Binding an NYN domain-containing protein with a helical minibinder

The starting design is a helical minibinder of 72 residues, modelled against strands and neighboring loops of its target, an NYN domain-containing protein from Mesorhizobium. All structures and changes in binding described here are predictions, not measurements.

Target sequence: MSRIVMYDQIGARKPVQSFVLDWKDGVPCTLRQIITERVLLEHDRLHASRNDAAIETLLYAPNTGPLKKTNPDQAVAAAIEAFSRNAFMVVVGGKQMMALDDVAVISARTDVVFIKLLRLKGG

Starting binder: SEDEADEAMIINLAEYLRKTGKSPQMPIAALGYLKHKNPELYKKLKAYLKAEIDGLGFDFDELEREMYEEAQ

Structure prediction before any mutation:
């Protein structure tokens, strides 16, 4: 039994543990799958909450307007697009993953850090 | 080793910034990731990154402040 332990980092601040995902031993994992699973975990947490205003998400980004529950396929597509435009970066087992189809090595415990990159004012 | 991988990550991100001119916050965020993990390596790589980022016409100190102050 392997586990992916997820951490969230906003900008340069200290990472904070957020989710634990069970993973099958010996099964390869792409960055695309890691992002997908993270978005689904956020979606499920949001769906289970009775007070949506108190739930903060990292990668689950509804379209526009107030926080809204969207279907998970749309949320995944939005997160994949956000990664492609460098809105966040992902470090897997101490290695930054650069491409969505890159394969990560999953051990008994693999730490994954999602790092939200802040938008620069004035460019 | 783990130190070699962390160092390579920072160097690769600096090279990406130098080549593309894009995403100066990526190497700074990666540096923040290292700060708690390996303080001695963090100090070495911070000096390197500051020199590289300033040399490209960015303001490392201002960008770093923004990356810490806007986090919640």
């Amino acid at each position: 039994m392997s586990r992916i332990v997820m951490y969230d980092q906003i900008g340069a601040r200290k990472p904070v543990q957020s989710f634990v995902l069970d993973w099958k031993d010996g099964v390869p994992c792409t960055l695309r799958q890691i992002i997908t699973e993270r978005v689904l975990l956020e979606h499920d947490r949001l769906h289970a909450s009775r007070n949506d205003a108190a739930i903060e998400t990292l990668l689950y980004a509804p379209n526009t307007g107030p926080l809204k529950k969207t279907n998970p396929d749309q949320a995944v597509a939005a997160a994949i697009e956000a990664f492609s435009r460098n809105a966040f970066m992902v470090v897997v087992g101490g290695k930054q993953m650069m491409a969505l189809d890159d394969v990560a090595v999953i051990s008994a415990r693999t730490d994954v850090v999602f790092i939200k990159l802040l938008r620069l004012k004035g460019g | 080793s783990e130190d070699e991988a962390d160092e390579a990550m920072i160097i690769n991100l600096a090279e990406y910034l130098r080549k593309t001119g894009k995403s100066p916050q990526m190497p700074i965020a990666a540096l923040g990731y290292l700060k708690h993990k390996n303080p001695e390596l963090y100090k070495k790589l911070k000096a390197y990154l500051k020199a590289e980022i300033d040399g490209l016409g960015f303001d490392f100190d201002e960008l770093e402040r923004e990356m810490y102050e806007e986090a919640q």

In binder helix 2, Met26 rests against target Asn86, Met89 and Leu117, Tyr33 covers target Val91 and Val113, and Ala29 makes a backbone hydrogen bond to target Gln9. Helix 1 meets target Gln96, binder Tyr16 and Ser23 hydrogen-bond to target Asn86, and helix 4 reaches the target loops around Ala12 and Leu120. Each design makes substitutions in the parent sequence, the best binder so far.

What does p.Leu13Ile/p.Ala29Leu do to the starting design? It is predicted to weaken binding greatly. In the parent, Leu13 lies against target Gln96 and Ala29 bonds to target Gln9, but the variant cannot be placed reliably. Leucine may crowd the close approach at position 29, though either substitution could be responsible.

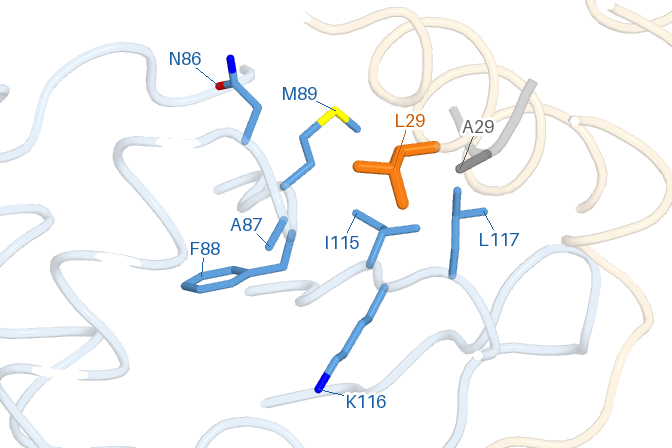
Binder p.Ala29Leu is shown with the old side chain gray, the new one orange, and target residues including Met89, Ile115 and Leu117 blue. The close-ups each come from a single predicted structure, whose polar contacts are dashed; only those that persist from model to model count as bonds in the text.

How does p.Ala29Leu/p.Tyr68Phe fare? Predicted affinity is far lower. Binder Tyr68, beside target Ala12 and Arg13, gives up only its hydroxyl, yet no dependable complex emerges. Suspicion falls on the recurring Leu29, without proof.

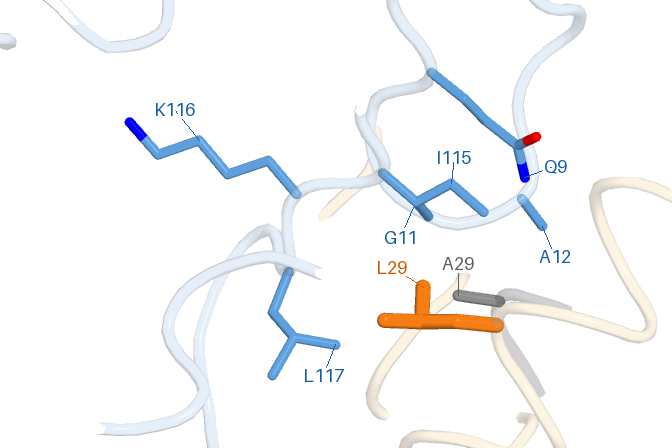
Binder p.Ala29Leu appears with target Gln9, Ala12 and Ile115.

What follows from p.Met26Leu alone? Computed binding goes down sharply. With no trustworthy model of the variant, leucine's contacts are unknown. Both residues are hydrophobic, so shape probably matters: flexible, unbranched methionine may fit among target Asn86, Met89 and Leu117 where a branched chain cannot.

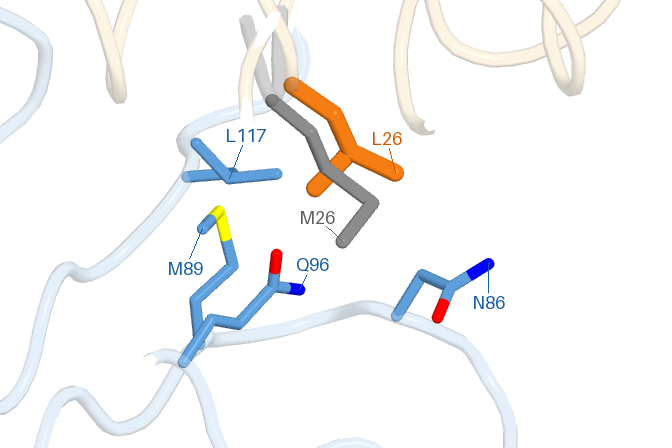
Binder p.Met26Leu is drawn beside target Asn86, Met89 and Leu117.

What is the effect of p.Leu13Phe/p.Ala30Glu? The pair is computed to be strongly unfavorable. Binder Ala30 only grazes target Met89, so glutamate could bring a charge onto a nonpolar surface, while phenylalanine adds bulk near target Gln96. The variant's placement is too uncertain to settle either explanation.

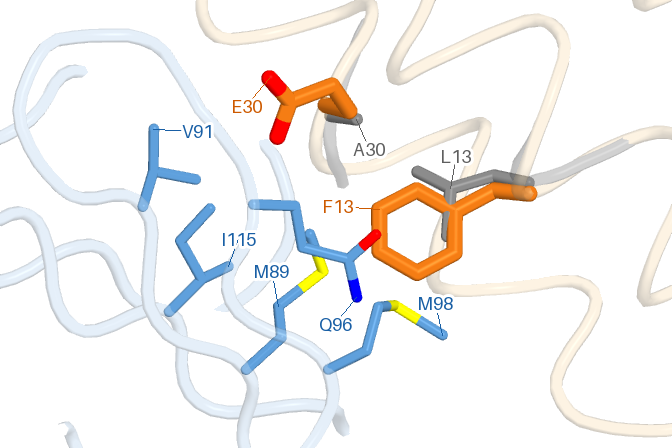
Binder p.Leu13Phe/p.Ala30Glu is overlaid on the parent's pose near target Met89, Val91 and Gln96.

How does binding respond to p.Ala29Lys/p.Tyr33Arg? Predicted affinity decreases steeply. The binder trades a small residue near target Gln9 and a ring on target Val91 and Val113 for long, positively charged chains. Burying charge against valines is plausibly costly, but there is no reliable structure to check.

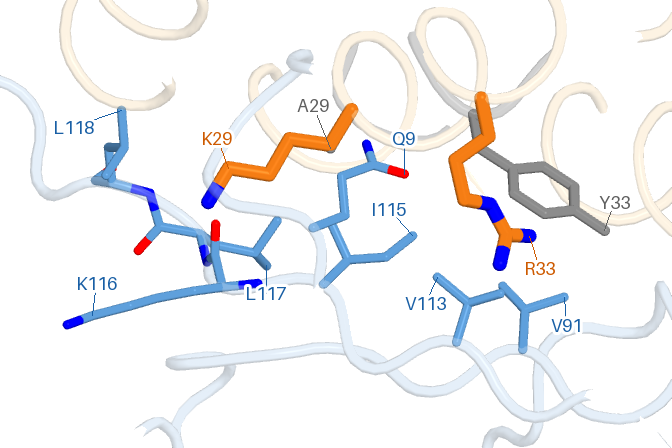
Binder p.Ala29Lys/p.Tyr33Arg is overlaid on the parent's pose near target Gln9, Val91 and Val113.

What happens with p.Tyr68Glu in helix 4? It is predicted to weaken binding. Tyrosine leans on target Ala12 and Arg13, with a backbone hydrogen bond to the latter, whereas glutamate scarcely reaches either. Binder Glu70 gains contact with that arginine, and binder Tyr16 loses its bond to target Asn86. A complementary charge apparently cannot replace the ring's packing.

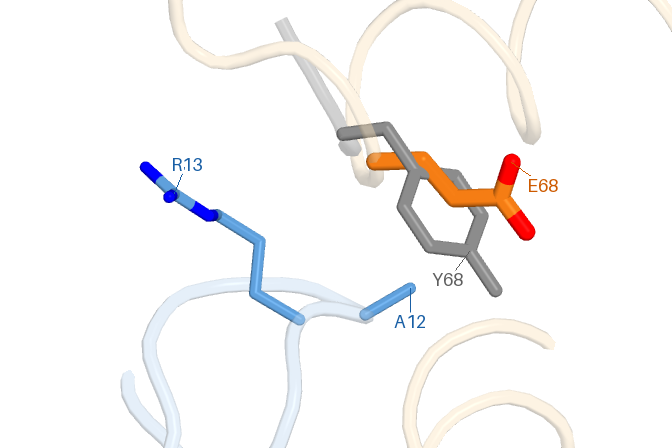
Binder p.Tyr68Glu is shown with target Ala12 and Arg13.

And p.Tyr68His? Predicted affinity is lower than the parent's. Histidine stays against target Ala12 but loses both the packing and the backbone hydrogen bond with target Arg13. Both replacements suggest that tyrosine's larger ring helps hold this loop.

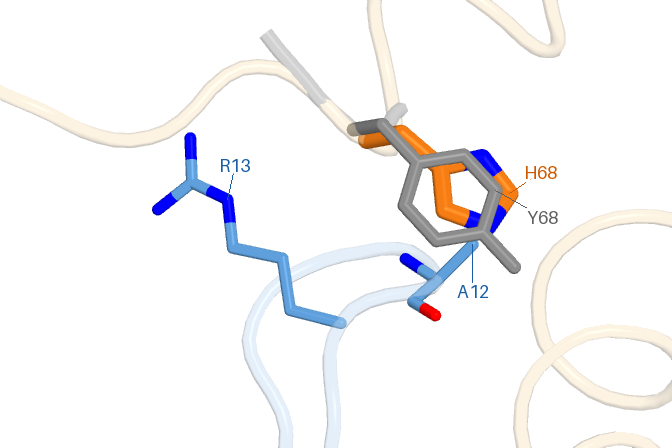
Binder p.Tyr68His sits beside target Ala12 and Arg13.

What does p.Asp6His do in helix 1? Predicted affinity increases, and His6 enters the parent sequence. Aspartate hardly meets target Gly94, while histidine settles against it. Glycine leaves its backbone exposed, which probably suits a flat ring better than a short, strongly hydrated carboxylate.

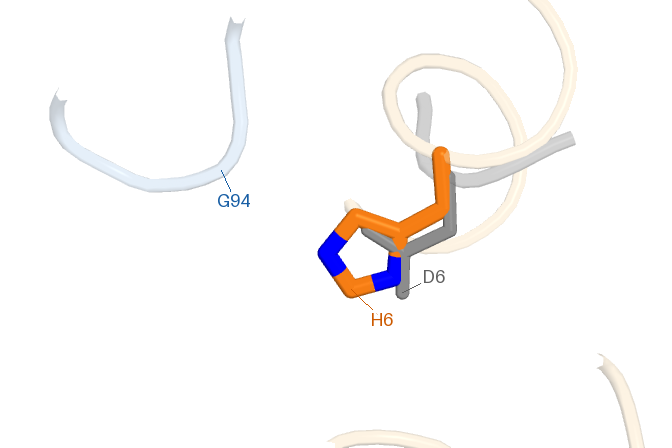
Binder p.Asp6His appears next to target Gly94.

How does p.Tyr33Phe/p.Glu66Asp compare with this parent? Computed binding goes down a long way. Binder Phe33 keeps target Val113 but exchanges target Val91 for Pro15. The shorter Asp66 loses glutamate's hydrogen bond to the backbone of target Lys121. Helix 1 gains contacts at target Gly93 and Gly94, but binder Leu13 leaves target Gln96 and the bonds to target Asn86 disappear. The binder seems to shift, and neither substitution can be singled out.

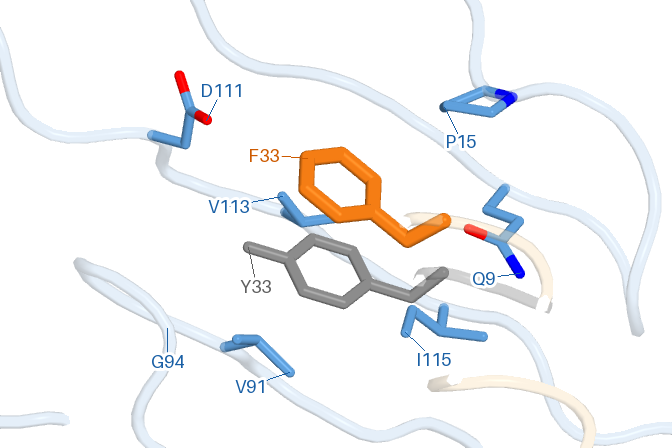
Binder p.Tyr33Phe is drawn with target Pro15, Val91 and Val113.

What comes of p.Met9Gln/p.Met26Ile? Predicted affinity is much lower. Binder Met9, on target Val91 and Gln96, becomes polar, binder Met26 becomes branched, and no credible arrangement results. This fits the shape argument for p.Met26Leu, although Gln9 in the binder may contribute.

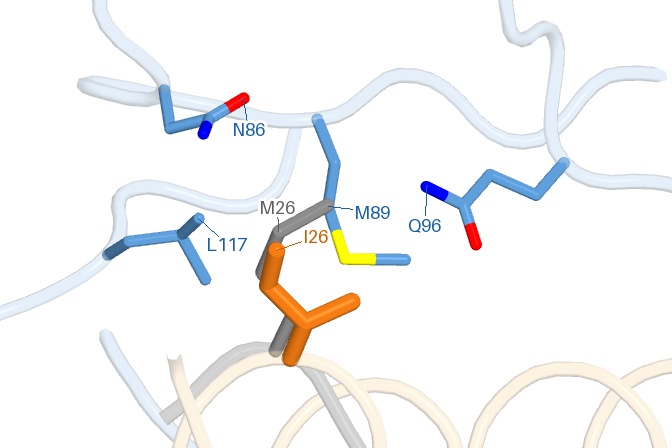
Binder p.Met26Ile is shown among target Asn86, Met89 and Leu117.

Where does p.Leu13Phe/p.His36Phe lead? It is computed to be highly unfavorable. Binder Phe13 keeps target Gln96 and adds Met89, while binder Phe36 keeps target Lys14 and adds Pro15. Binder Tyr16 and Ser23 lose their bonds to target Asn86. The rings may displace the binder, but these contacts do not clearly explain so large a drop.

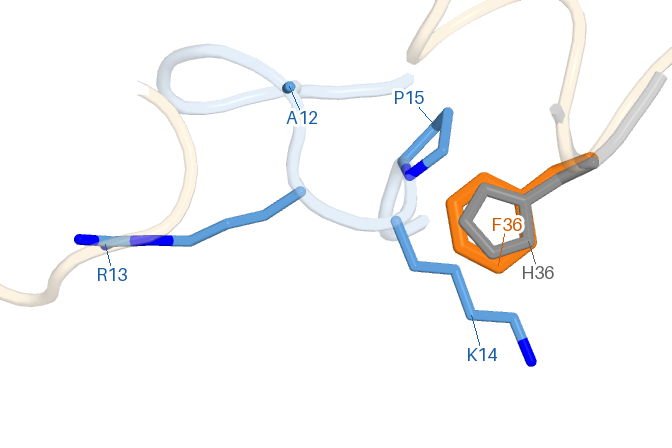
Binder p.His36Phe appears with target Lys14 and Pro15.

What about p.Met9Ile/p.Tyr16Phe? The pair is predicted to strengthen binding, and both are carried forward. Binder Ile9 retains target Val91 but not Gln96, and binder Phe16, lacking a hydroxyl, merely brushes target Asn86. Binder Ser23 loses its bond there too. Meanwhile binder Leu13 moves from target Gln96 to Met89, and binder Tyr33 gains target Ile115. Improved nonpolar packing may outweigh the lost hydrogen bonds, though each substitution's share is unknown.

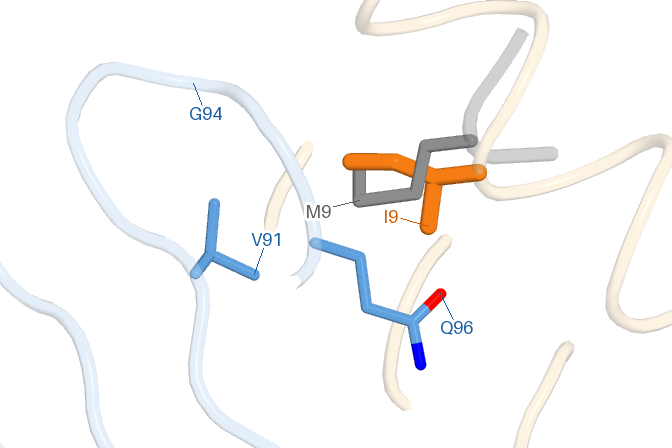
Binder p.Met9Ile is drawn near target Val91, Gly94 and Gln96.

How does p.Glu70Gln affect binding? Predicted affinity is essentially unchanged, so the parent sequence stays. Glutamate skims target Arg13, and glutamine skims target Leu118 and Arg119. With so little contact, the charge seems to matter little here.

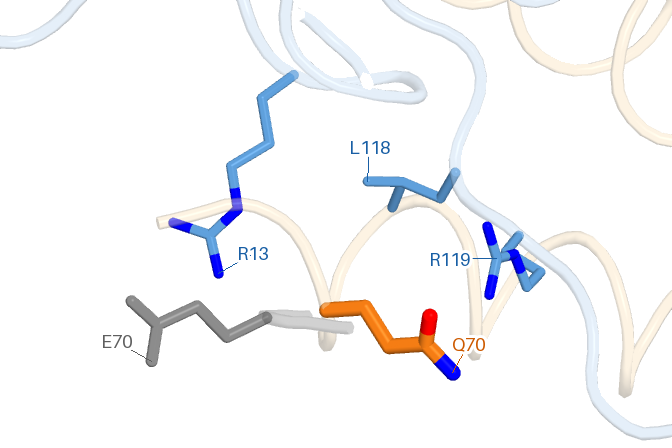
Binder p.Glu70Gln is shown with target Arg13, Leu118 and Arg119.

What results from p.Gly32Thr/p.Lys37Met in helix 2? Computed binding goes up, and this design becomes the parent sequence. Threonine presses on target Gln9 and Ala12, which glycine hardly reaches. Methionine lies against target Pro15, whereas lysine only grazes target Asp111. In helix 4, Tyr68 adds a hydrogen bond to target Arg13, Ala71 meets target Ile10, and Glu70 replaces Leu63 on target Leu120. The pair plausibly fills gaps, and replacing glycine may also steady the helix.

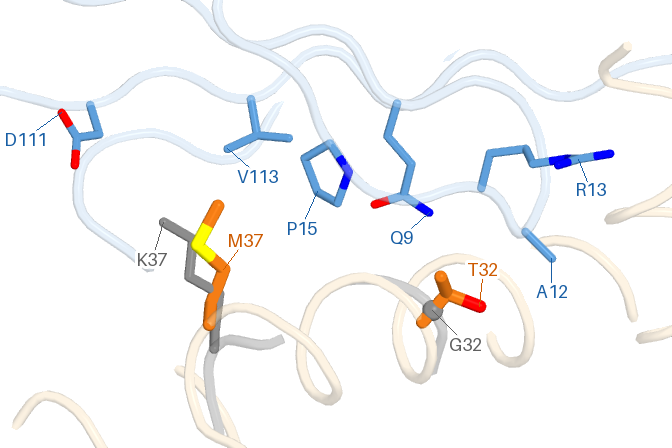
Binder p.Gly32Thr/p.Lys37Met appears with target Gln9, Ala12, Pro15 and Asp111.

How does p.Thr32Gly/p.Glu70Gln fare? Predicted affinity decreases. Glycine gives up the packing on target Gln9 and Ala12, glutamine leaves target Leu120, and binder Tyr68 loses its added bond to target Arg13. Since p.Glu70Gln is neutral in the previous parent, losing Thr32 is the likelier cause, although Glu70 is more engaged in this one.

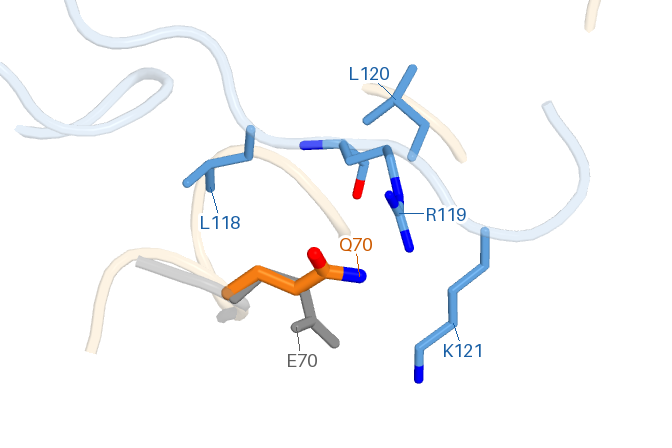
Binder p.Glu70Gln is drawn beside target Leu118, Arg119, Leu120 and Lys121.

What does p.Leu13Tyr/p.Ala29Val bring? It is predicted to weaken binding severely. Binder Tyr13 keeps target Met89 and adds packing and a hydrogen bond with target Gln96. Binder Val29 keeps the backbone bond to target Gln9 and adds contact with target Gly11, Ile115 and Leu117, while binder Met67 loses that glycine. These mostly added contacts do not explain the result; crowding is one possibility.

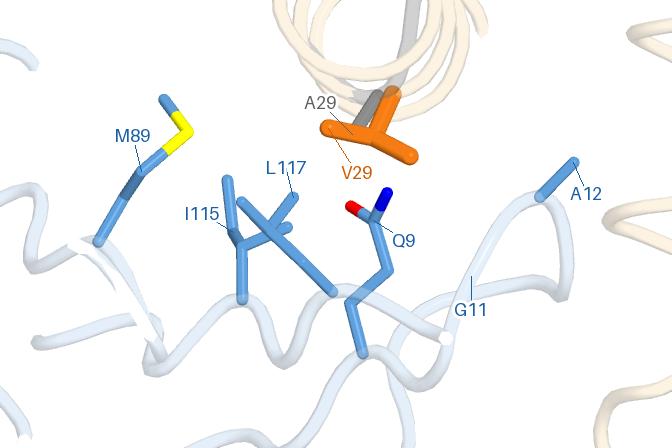
Binder p.Ala29Val is shown among target Gln9, Gly11, Ile115 and Leu117.

The best design overall carries p.Asp6His/p.Met9Ile/p.Tyr16Phe/p.Gly32Thr/p.Lys37Met. Its predicted affinity is far higher than the starting design's, and its interface is modelled with confidence.

Final binder: SEDEAHEAIIINLAEFLRKTGKSPQMPIAALTYLKHMNPELYKKLKAYLKAEIDGLGFDFDELEREMYEEAQ

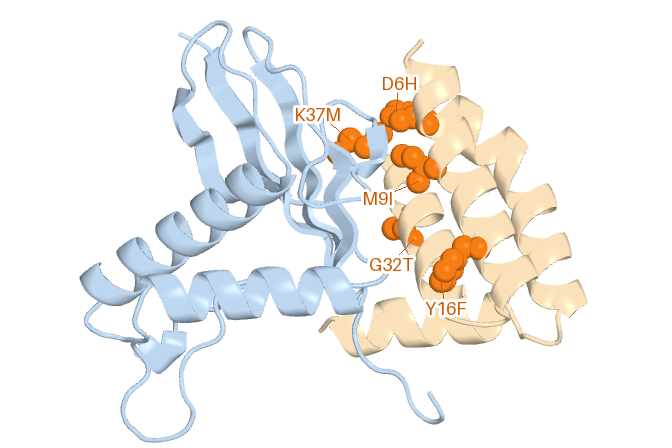
The final complex is shown with the target pale blue, the binder pale orange, and side chains that differ from the start as orange spheres.

The predictions favor a closely fitted helix 2: flexible Met26 against target Asn86, Met89 and Leu117, small Ala29 beside target Gln9, and aromatic Tyr33 across target Val91, Val113 and Ile115. Binder Thr32 and Met37 together extend this surface over target Gln9, Ala12 and Pro15. In helix 1 they favor a histidine ring at position 6 against target Gly94, and moderately sized nonpolar residues at 9 and 13 on target Val91 and Met89, with Phe16 accompanying Ile9. In helix 4 they favor Tyr68 against target Ala12 and Arg13. Hydrogen bonds to target Asn86 appear dispensable.

On the binder, the predictions argue against branching at 26 and against glutamate or histidine at 68. They also disfavor enlarging Ala29, replacing Leu13 or Tyr33, and putting a charge at 30, although that evidence comes only from paired substitutions. Fit appears to matter more to computed binding than simply adding contacts.